The binding site on the DUF3006 domain-containing protein from Clostridia poses a mixed chemical problem. Part of it is a greasy patch on a helix, built from methionine, leucine and phenylalanine side chains with lysines and arginines between them. Beside it lies a strand region where acidic residues sit close to basic ones. A good binder must bury nonpolar surface on one side and place polar or charged groups carefully on the other.

The binder is a nanobody, which meets the target mainly through two of its loops, CDR2 and CDR3. Both chains are numbered sequentially from the first residue shown.

Target sequence: MKYIIDRLEEGLAICETELRKRISVPVSHLPKEVKEGDVLREEEGRFFLDSEETDKRRREMKKKLMDLFE
Starting nanobody: QVQLVESGGGSVQAGGSLRLSCAASGNFASIAAMGWFRQAPGKEREGVAALNVRVPIYYYADSVKGRFTVSLDNAKNTVYLQMNSLKPEDTALYYCAAVERGSDYYGYKREKFKYWGQGTQVTVSA

The structures and the binding effects here are all computed, not measured, so read each outcome as a prediction.

In the starting model, the nanobody's Tyr59 and Phe113 cover the target's Phe69, while its Arg54 and Asp104 form salt bridges with the target's Asp6 and Arg57. Each mutant below is compared with the current lead, which at first is this starting design.

## Trial 1: Tyr58Trp + Asp104Ser

This mutant pairs a larger aromatic ring in CDR2 with the loss of a charge in CDR3, and it is expected to leave affinity about unchanged. The current lead stays. Tyr58 sits at the edge of the interface, near the target's Lys62 and Leu65, and Trp58 is just as marginal, touching only Lys62. Asp104 gives up its salt bridge with Arg57, and Ser104 makes only slight contact with Glu16 and Arg20. New hydrogen bonds from Ser103 to Arg20 and from the backbone of Tyr105 to Glu16 may offset that loss.

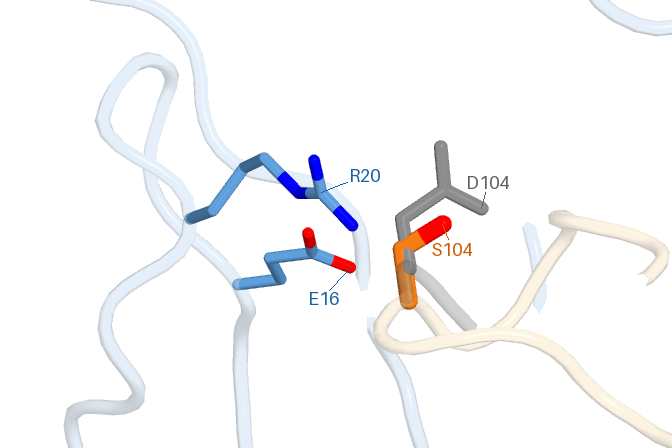
Asp104Ser near the target's Glu16 and Arg20, with the old side chain gray, the new one orange and the target blue; the old binder is laid onto the new pose. In every panel, a dashed line is a polar contact in that particular model; the text counts only contacts that most of the models share.

## Trial 2: Asp104Ser + Lys109Tyr

Here the same serine is joined by a tyrosine at position 109, and the mutant is expected to enhance affinity. It becomes the current lead. Ser104 now packs against the target's Ile4 and Glu16 and hydrogen-bonds to Asp6, while its backbone bonds to Glu16 and Arg57. Lys109 had no steady contact. Tyr109 lies over Met61, Lys64, Leu65 and Leu68, and its side chain hydrogen-bonds to the backbone of Met61, a bond that Tyr108 gives up. Arg54 also switches its salt bridge from Asp6 to Glu36. An aromatic ring with a polar tip probably suits this greasy helix better than a lysine, although the two mutations were not separated.

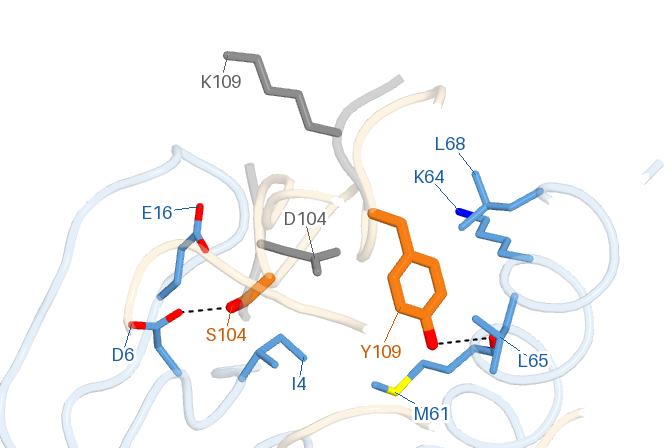
Asp104Ser + Lys109Tyr, with the target's Ile4, Asp6, Glu16, Met61, Lys64, Leu65 and Leu68; the old binder is laid onto the new pose.

## Trial 3: Tyr105Gly + Tyr109Leu

Two CDR3 tyrosines are replaced, one by glycine and one by leucine, and the mutant is expected to reduce affinity. The current lead is kept. Tyr105 packs along the target's strands at Lys2, Ile4, Glu16 and Thr17 and on Glu18, and Tyr109 covers the helix as before. The model of the mutant is too uncertain to assign contacts to either new residue. Losing two large aromatic side chains at once plausibly costs buried surface, but the share of each is unknown.

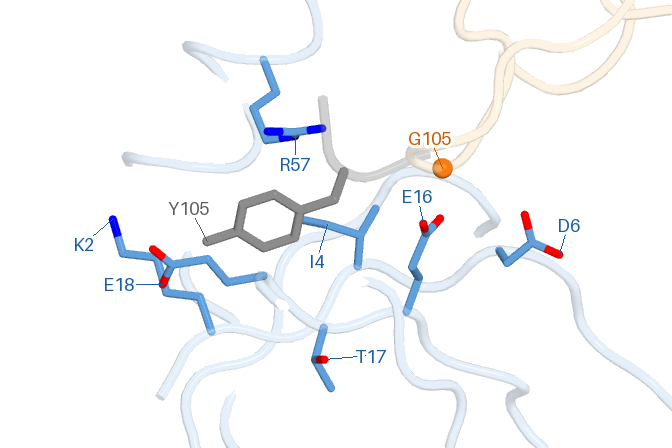
Tyr105Gly, with the target's Lys2, Ile4, Asp6, Glu16, Thr17, Glu18 and Arg57; the mutant is laid onto the earlier design's pose.

## Trial 4: Ile57Met + Tyr59Gly

Both mutations fall in CDR2, and together they are expected to make little difference to affinity, so the lead does not change. Met57 still packs on the target's Met61 and Lys62 but leaves Arg58. Tyr59 had covered Leu65, Met66 and Phe69; Gly59 has no side chain and only grazes them. Phe37 and Phe113 lose their contact with Phe69 too. With so much packing gone, a drop might be expected, and the contacts do not explain why none is predicted.

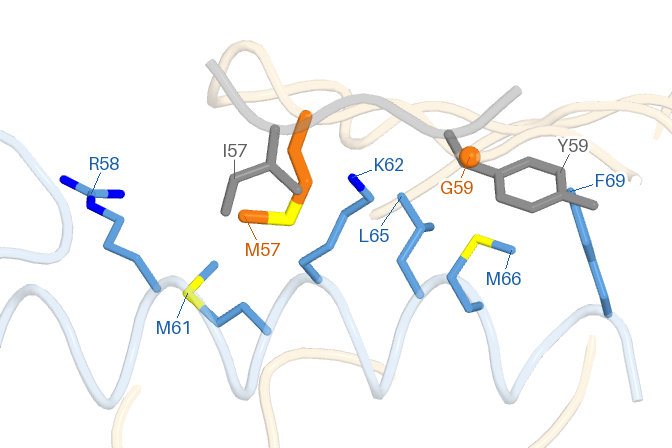
Ile57Met + Tyr59Gly, with the target's Arg58, Met61, Lys62, Leu65, Met66 and Phe69.

## Trial 5: Tyr106Arg + Phe113Leu

An aromatic residue is lost at each of two CDR3 positions, and the mutant is expected to enhance affinity. It is the new current lead. Tyr106 had packed on the target's Glu18 and Arg20, with its side chain hydrogen-bonded to the backbone of Glu18. Arg106 stays against Arg20, an uncomfortable pairing of like charges, while its backbone bonds to Lys64. Leu113 keeps the contacts of Phe113 with Leu68 and Phe69, and Tyr59 now also reaches Glu70. These contacts give no clear reason for the gain.

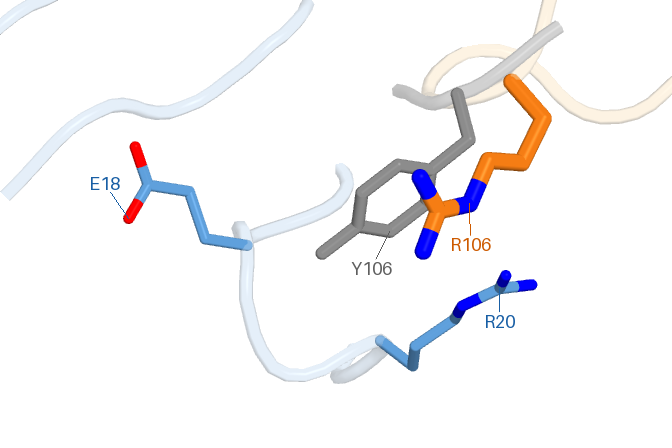
Tyr106Arg, with the target's Glu18 and Arg20.

## Trial 6: Ala50Met + Leu51Glu

This mutant puts a longer side chain at position 50 and an acid at 51, and it is expected to reduce affinity. The lead holds its place. Met50 packs on the target's Leu65 and Phe69 just as Ala50 did, so the added bulk brings no new partner. Residue 51 is only marginally in contact with Leu65 either way. Elsewhere, Ser104 loses its hydrogen bonds to Asp6 and Arg57, and Tyr59 loses Glu70. A charged glutamate beside a leucine is a plausible part of the cost.

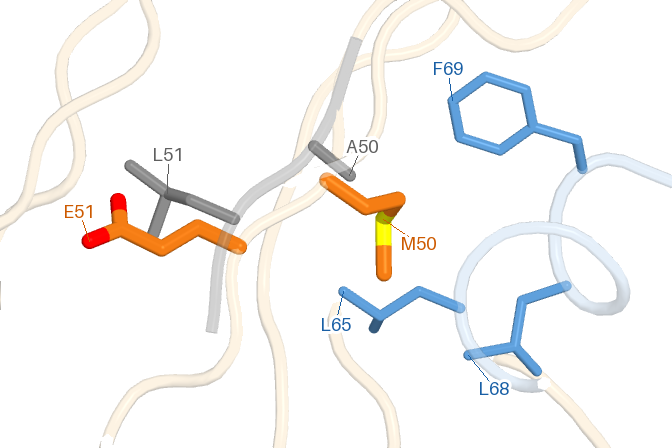
Ala50Met + Leu51Glu, with the target's Leu65, Leu68 and Phe69.

## Trial 7: Tyr58Ile + Arg106Ser + Gly107His

Three mutations span CDR2 and CDR3, with no real change in affinity expected. The current lead carries on. Ile58 is as peripheral as Tyr58 was, near Lys62 and Leu65. Ser106 removes the arginine's crowding of the target's Arg20 but also its packing there, and keeps the backbone hydrogen bond to Lys64. Gly107 lay close to Lys64, whereas His107 has no steady contact. The near-balance may reflect how little these side chains contribute in the model.

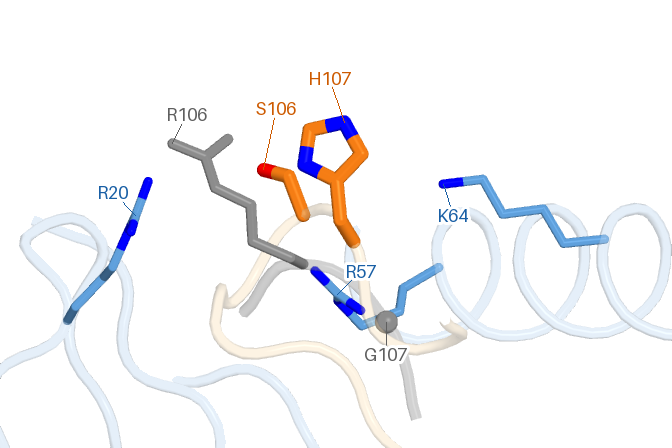
Arg106Ser + Gly107His, with the target's Arg20, Arg57 and Lys64.

## Trial 8: Arg54Lys + Tyr105Pro

A basic residue is swapped for another in CDR2 while CDR3 gains a proline, and affinity is expected to stay about level. The lead is not replaced. Lys54 keeps both the packing and the salt bridge with the target's Glu36, as its matching charge allows. Pro105 still packs on Ile4 and Glu16, moves from Thr17 and Glu18 to Asp6, and keeps its backbone bond to Arg57. Arg106 gains a salt bridge with Glu16, while Ser104 loses its hydrogen bonds to Asp6 and Arg57.

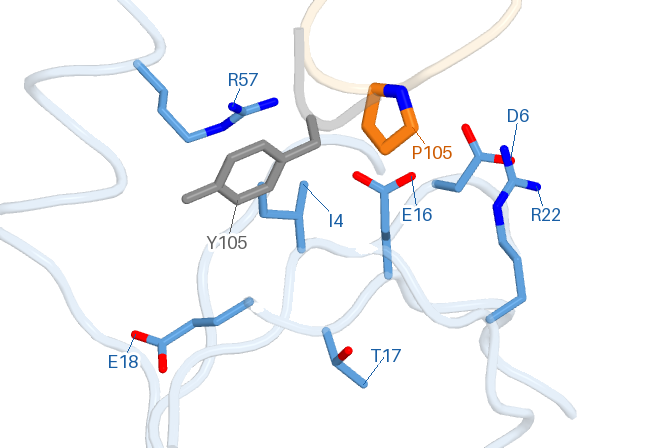
Tyr105Pro, with the target's Ile4, Asp6, Glu16, Thr17, Glu18, Arg22 and Arg57.

## Trial 9: Val99Ile + Ser104Asp + Arg106Tyr

All three mutations are in CDR3, two of them restoring residues of the starting design, and the mutant is expected to reduce affinity. The lead remains. Ile99 packs on Leu68, as Val99 did, and adds Phe69. Ser104 had packed on the target's Ile4 and Asp6 and hydrogen-bonded to Asp6; Asp104 only skims Arg20. Tyr106 is similarly slight, near Glu18 and Arg57. Losing the contacts of Ser104 is a plausible contributor, but the mutations came together.

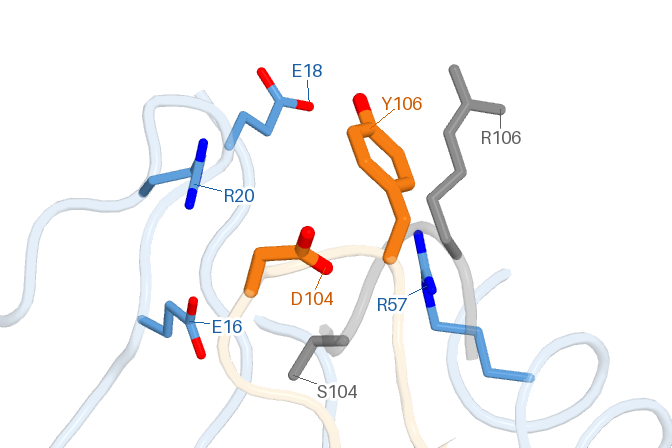
Ser104Asp + Arg106Tyr, with the target's Glu16, Glu18, Arg20 and Arg57; the old binder is laid onto the new pose.

## Trial 10: Tyr59Leu + Tyr109Ile

Two tyrosines facing the helix become aliphatic, a change expected to reduce affinity. The current lead survives. Leu59 still packs on the target's Leu65 and Met66 and picks up Lys62, but loses Phe69 and Glu70. Ile109 gives up all of the packing Tyr109 had on the helix, along with its side-chain hydrogen bond to the backbone of Met61, and keeps only a backbone bond to Lys64. An aliphatic side chain cannot replace that hydrogen bond, which probably matters here.

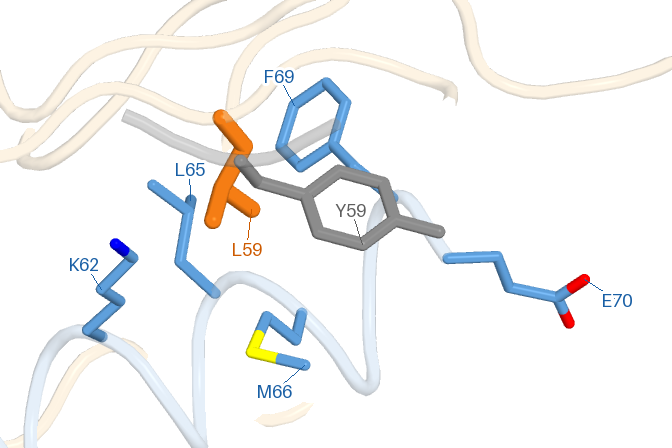
Tyr59Leu, with the target's Lys62, Leu65, Met66, Phe69 and Glu70.

## Trial 11: Tyr105Arg + Arg106Tyr

This mutant exchanges two neighboring CDR3 residues, and it is expected to bind about as tightly as the lead, which stays. Arg105 packs on the target's Ile4 and Glu18, and its side chain hydrogen-bonds to the backbone of Glu18, but contact with Glu16 and Thr17 is lost. Tyr106 lies only loosely near Arg20 and Lys64. Ser104 also loses its hydrogen bond to Asp6. The new contacts may simply balance the old ones.

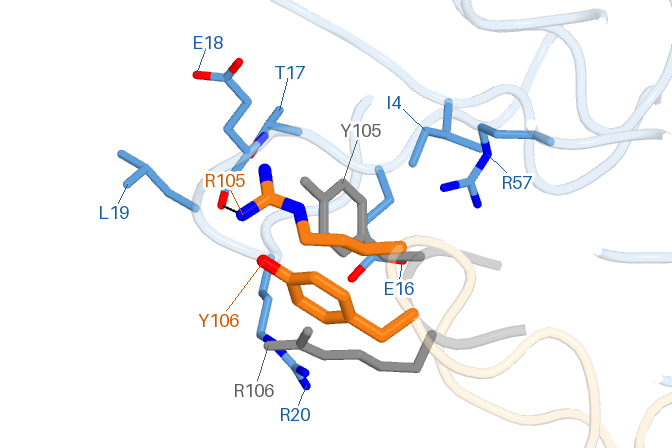
Tyr105Arg + Arg106Tyr, with the target's Ile4, Glu16, Thr17, Glu18, Leu19, Arg20 and Arg57.

## Trial 12: Arg106Tyr + Gly107Asp

Tyrosine returns at position 106, this time beside a new aspartate, and the mutant is expected to enhance affinity. It takes over as the current lead. Tyr106 packs on the target's Ile4, Glu16 and Glu18, where Arg106 had crowded Arg20. Gly107 had only been close to Lys64, while Asp107 forms a salt bridge with Arg20. Placing an acid rather than a base near Arg20 plausibly helps, even though Ser104 loses its bonds to Asp6 and Arg57.

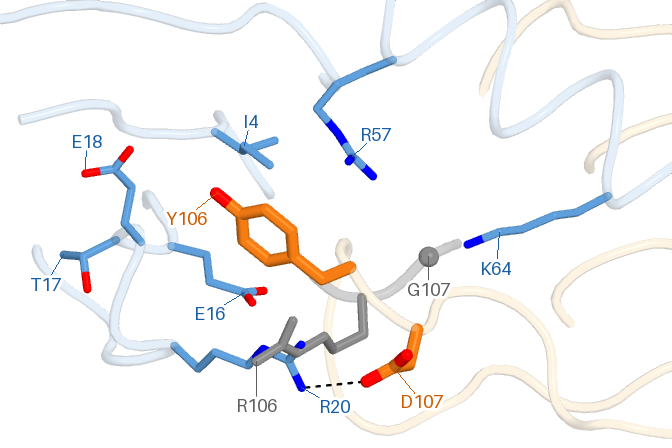
Arg106Tyr + Gly107Asp, with the target's Ile4, Glu16, Thr17, Glu18, Arg20, Arg57 and Lys64.

## Trial 13: Ile57Val + Tyr105Asp + Tyr108Pro

One CDR2 side chain is trimmed and two CDR3 tyrosines are replaced, a combination expected to enhance affinity. This mutant is now the current lead. Val57 keeps the packing of Ile57 on the target's Arg58, Met61 and Lys62, and Pro108 stays on Met61. Asp105 holds Ile4 and Asp6 but leaves Gly37 and Met61, and its backbone still bonds to Glu16 and Arg57. It also sits near the like charges of Asp6 and Glu16, and Asp107 loses its salt bridge with Arg20. The contacts do not account for the improvement.

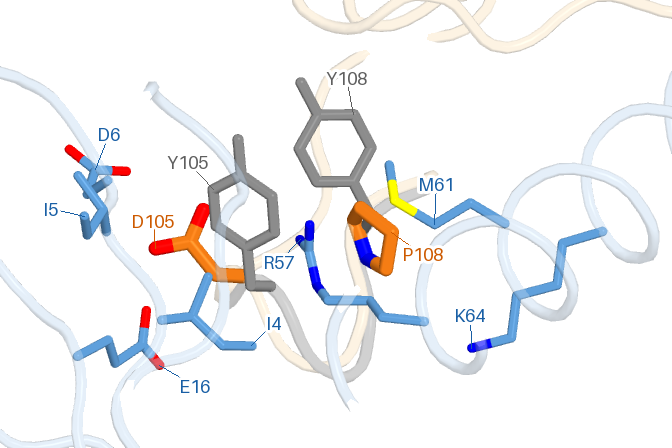
Tyr105Asp + Tyr108Pro, with the target's Ile4, Ile5, Asp6, Glu16, Arg57, Met61 and Lys64.

## Trial 14: Ser104Asp + Asp105Tyr

The acid effectively moves one position along CDR3, and the mutant is expected to reduce affinity greatly. The lead is unchanged. Ser104 had packed on and hydrogen-bonded to the target's Arg20; Asp104 keeps the packing and forms a salt bridge there. Tyr105 packs on Ile4 and Arg57 but loses its backbone bond to Glu16. Arg54 loses its salt bridge with Glu36, and Tyr106 no longer packs on Glu16 or Thr17. Those losses may contribute, though they hardly explain so large a drop.

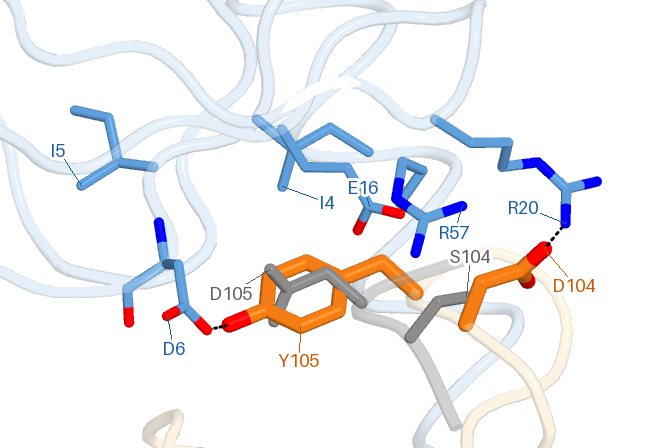
Ser104Asp + Asp105Tyr, with the target's Ile4, Ile5, Asp6, Glu16, Arg20 and Arg57.

## Trial 15: Leu51Tyr + Asp105Lys

Position 51 gains an aromatic ring and position 105 reverses its charge; a large reduction in affinity is expected. The current lead stands. Tyr51 is as marginal near the target's Leu65 as Leu51 was. Lys105 looks good on paper, with salt bridges to Asp6 and Glu36, packing on Ile4, Asp6 and Glu16, and the same backbone bonds as before. Arg54, however, loses its own salt bridge with Glu36, perhaps because two basic residues now compete for one acid. The contacts leave the size of the drop unexplained.

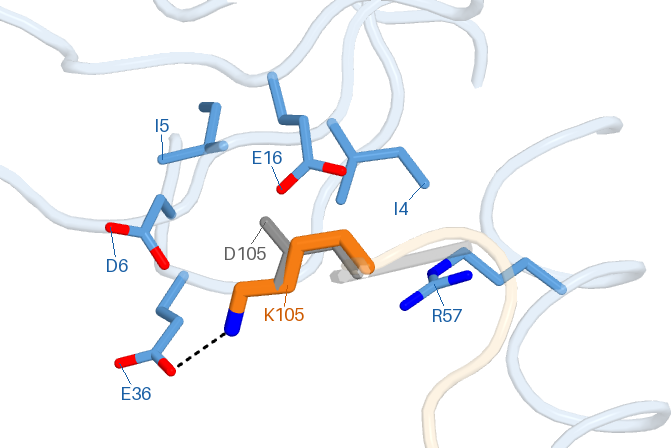
Asp105Lys, with the target's Ile4, Ile5, Asp6, Glu16, Glu36 and Arg57.

## Trial 16: Asn52Asp + Glu111Pro + Leu113Phe

This mutant adds an acid in CDR2, a proline in CDR3 and the original phenylalanine at 113, and is expected to reduce affinity. The lead is retained. Asp52 and Pro111 are as peripheral as the residues they replace, the first near Met61 and Leu65, the second near Leu68. Phe113 packs on Leu68 as well as Phe69, more than Leu113 does. Yet Tyr109 loses its hydrogen bond to the backbone of Met61, and Tyr59 loses Glu70. The loss of that hydrogen bond is a plausible part of the cost.

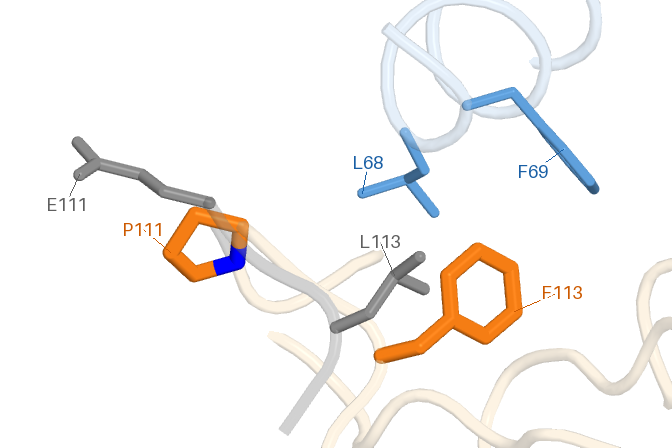
Glu111Pro + Leu113Phe, with the target's Leu68 and Phe69.

## Trial 17: Val55Ile + Tyr59Arg + Leu113Thr

Three interface positions change together, and the mutant is expected to reduce affinity greatly. The current lead is kept. Ile55 still packs on Met61. Arg59 hydrogen-bonds through its side chain to the backbone of Lys62 and Lys63 and packs on Lys62, Leu65 and Met66, but leaves Phe69 and Glu70. Thr113 has no steady contact, where Leu113 packed on Phe69. Replacing nonpolar surface with charged and polar groups beside Phe69 is a likely cause, though Ala97 and Val99 move in to touch it.

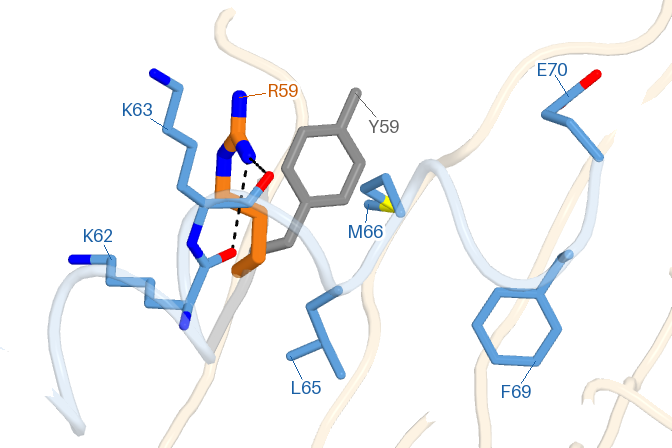
Tyr59Arg, with the target's Lys62, Lys63, Leu65, Met66, Phe69 and Glu70.

## The overall best

The best design is the mutant from Trial 13. It differs from the start by Ile57Val + Asp104Ser + Tyr105Asp + Gly107Asp + Tyr108Pro + Lys109Tyr + Phe113Leu, and is expected to enhance affinity greatly over it. Confidence in its modeled interface is moderate.

Final nanobody: QVQLVESGGGSVQAGGSLRLSCAASGNFASIAAMGWFRQAPGKEREGVAALNVRVPVYYYADSVKGRFTVSLDNAKNTVYLQMNSLKPEDTALYYCAAVERGSSDYDPYREKLKYWGQGTQVTVSA

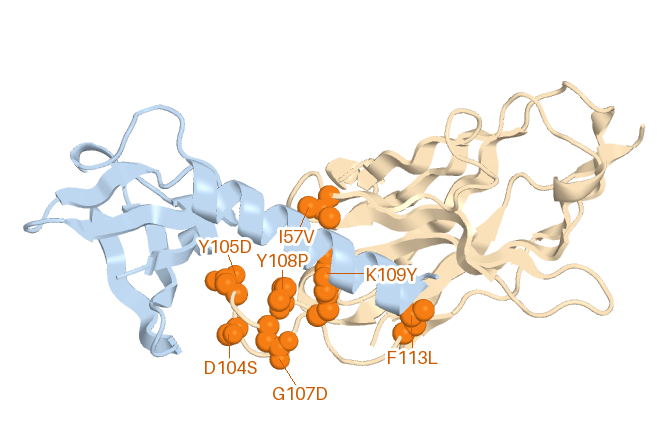
The whole final complex, target pale blue and nanobody pale orange, with the side chains that differ from the start as orange spheres.

## What this target wants from a binder

The predictions favor a nonpolar and aromatic surface over the target's helix. Tyr109 is the clearest case: it covers Met61, Lys64, Leu65 and Leu68 and bonds to the backbone of Met61, and both mutants that replaced it with an aliphatic residue are expected to bind less tightly. Tyr59 covers Leu65, Met66 and Phe69. Leucine or arginine there came with predicted losses, though glycine did not, so its importance is less certain. Position 113 favors leucine, and a small polar residue there loses Phe69. At 57, a compact valine is enough to hold Arg58, Met61 and Lys62.

On the strand side, the predictions favor serine at 104, aspartate at 105 and tyrosine at 106. Both returns to Asp104 came with expected losses, always alongside other mutations. Asp105 is preferred even though it sits near Asp6 and Glu16, and the contacts do not say why. Position 106 depends on its neighbors, since tyrosine there fared differently in different company. An acid at 107 can pair with Arg20, but that salt bridge is not kept in the final model. At 54, a basic side chain suits Glu36, and lysine serves about as well as arginine.

What to avoid, with the doubt that combined mutations leave, is aliphatic replacement of Tyr109, charge at 59, and changes at 50 and 51, which brought no new contacts with the target. Nor should a new salt bridge be trusted by itself: Asp104 and Lys105 each formed one in mutants expected to bind far more weakly.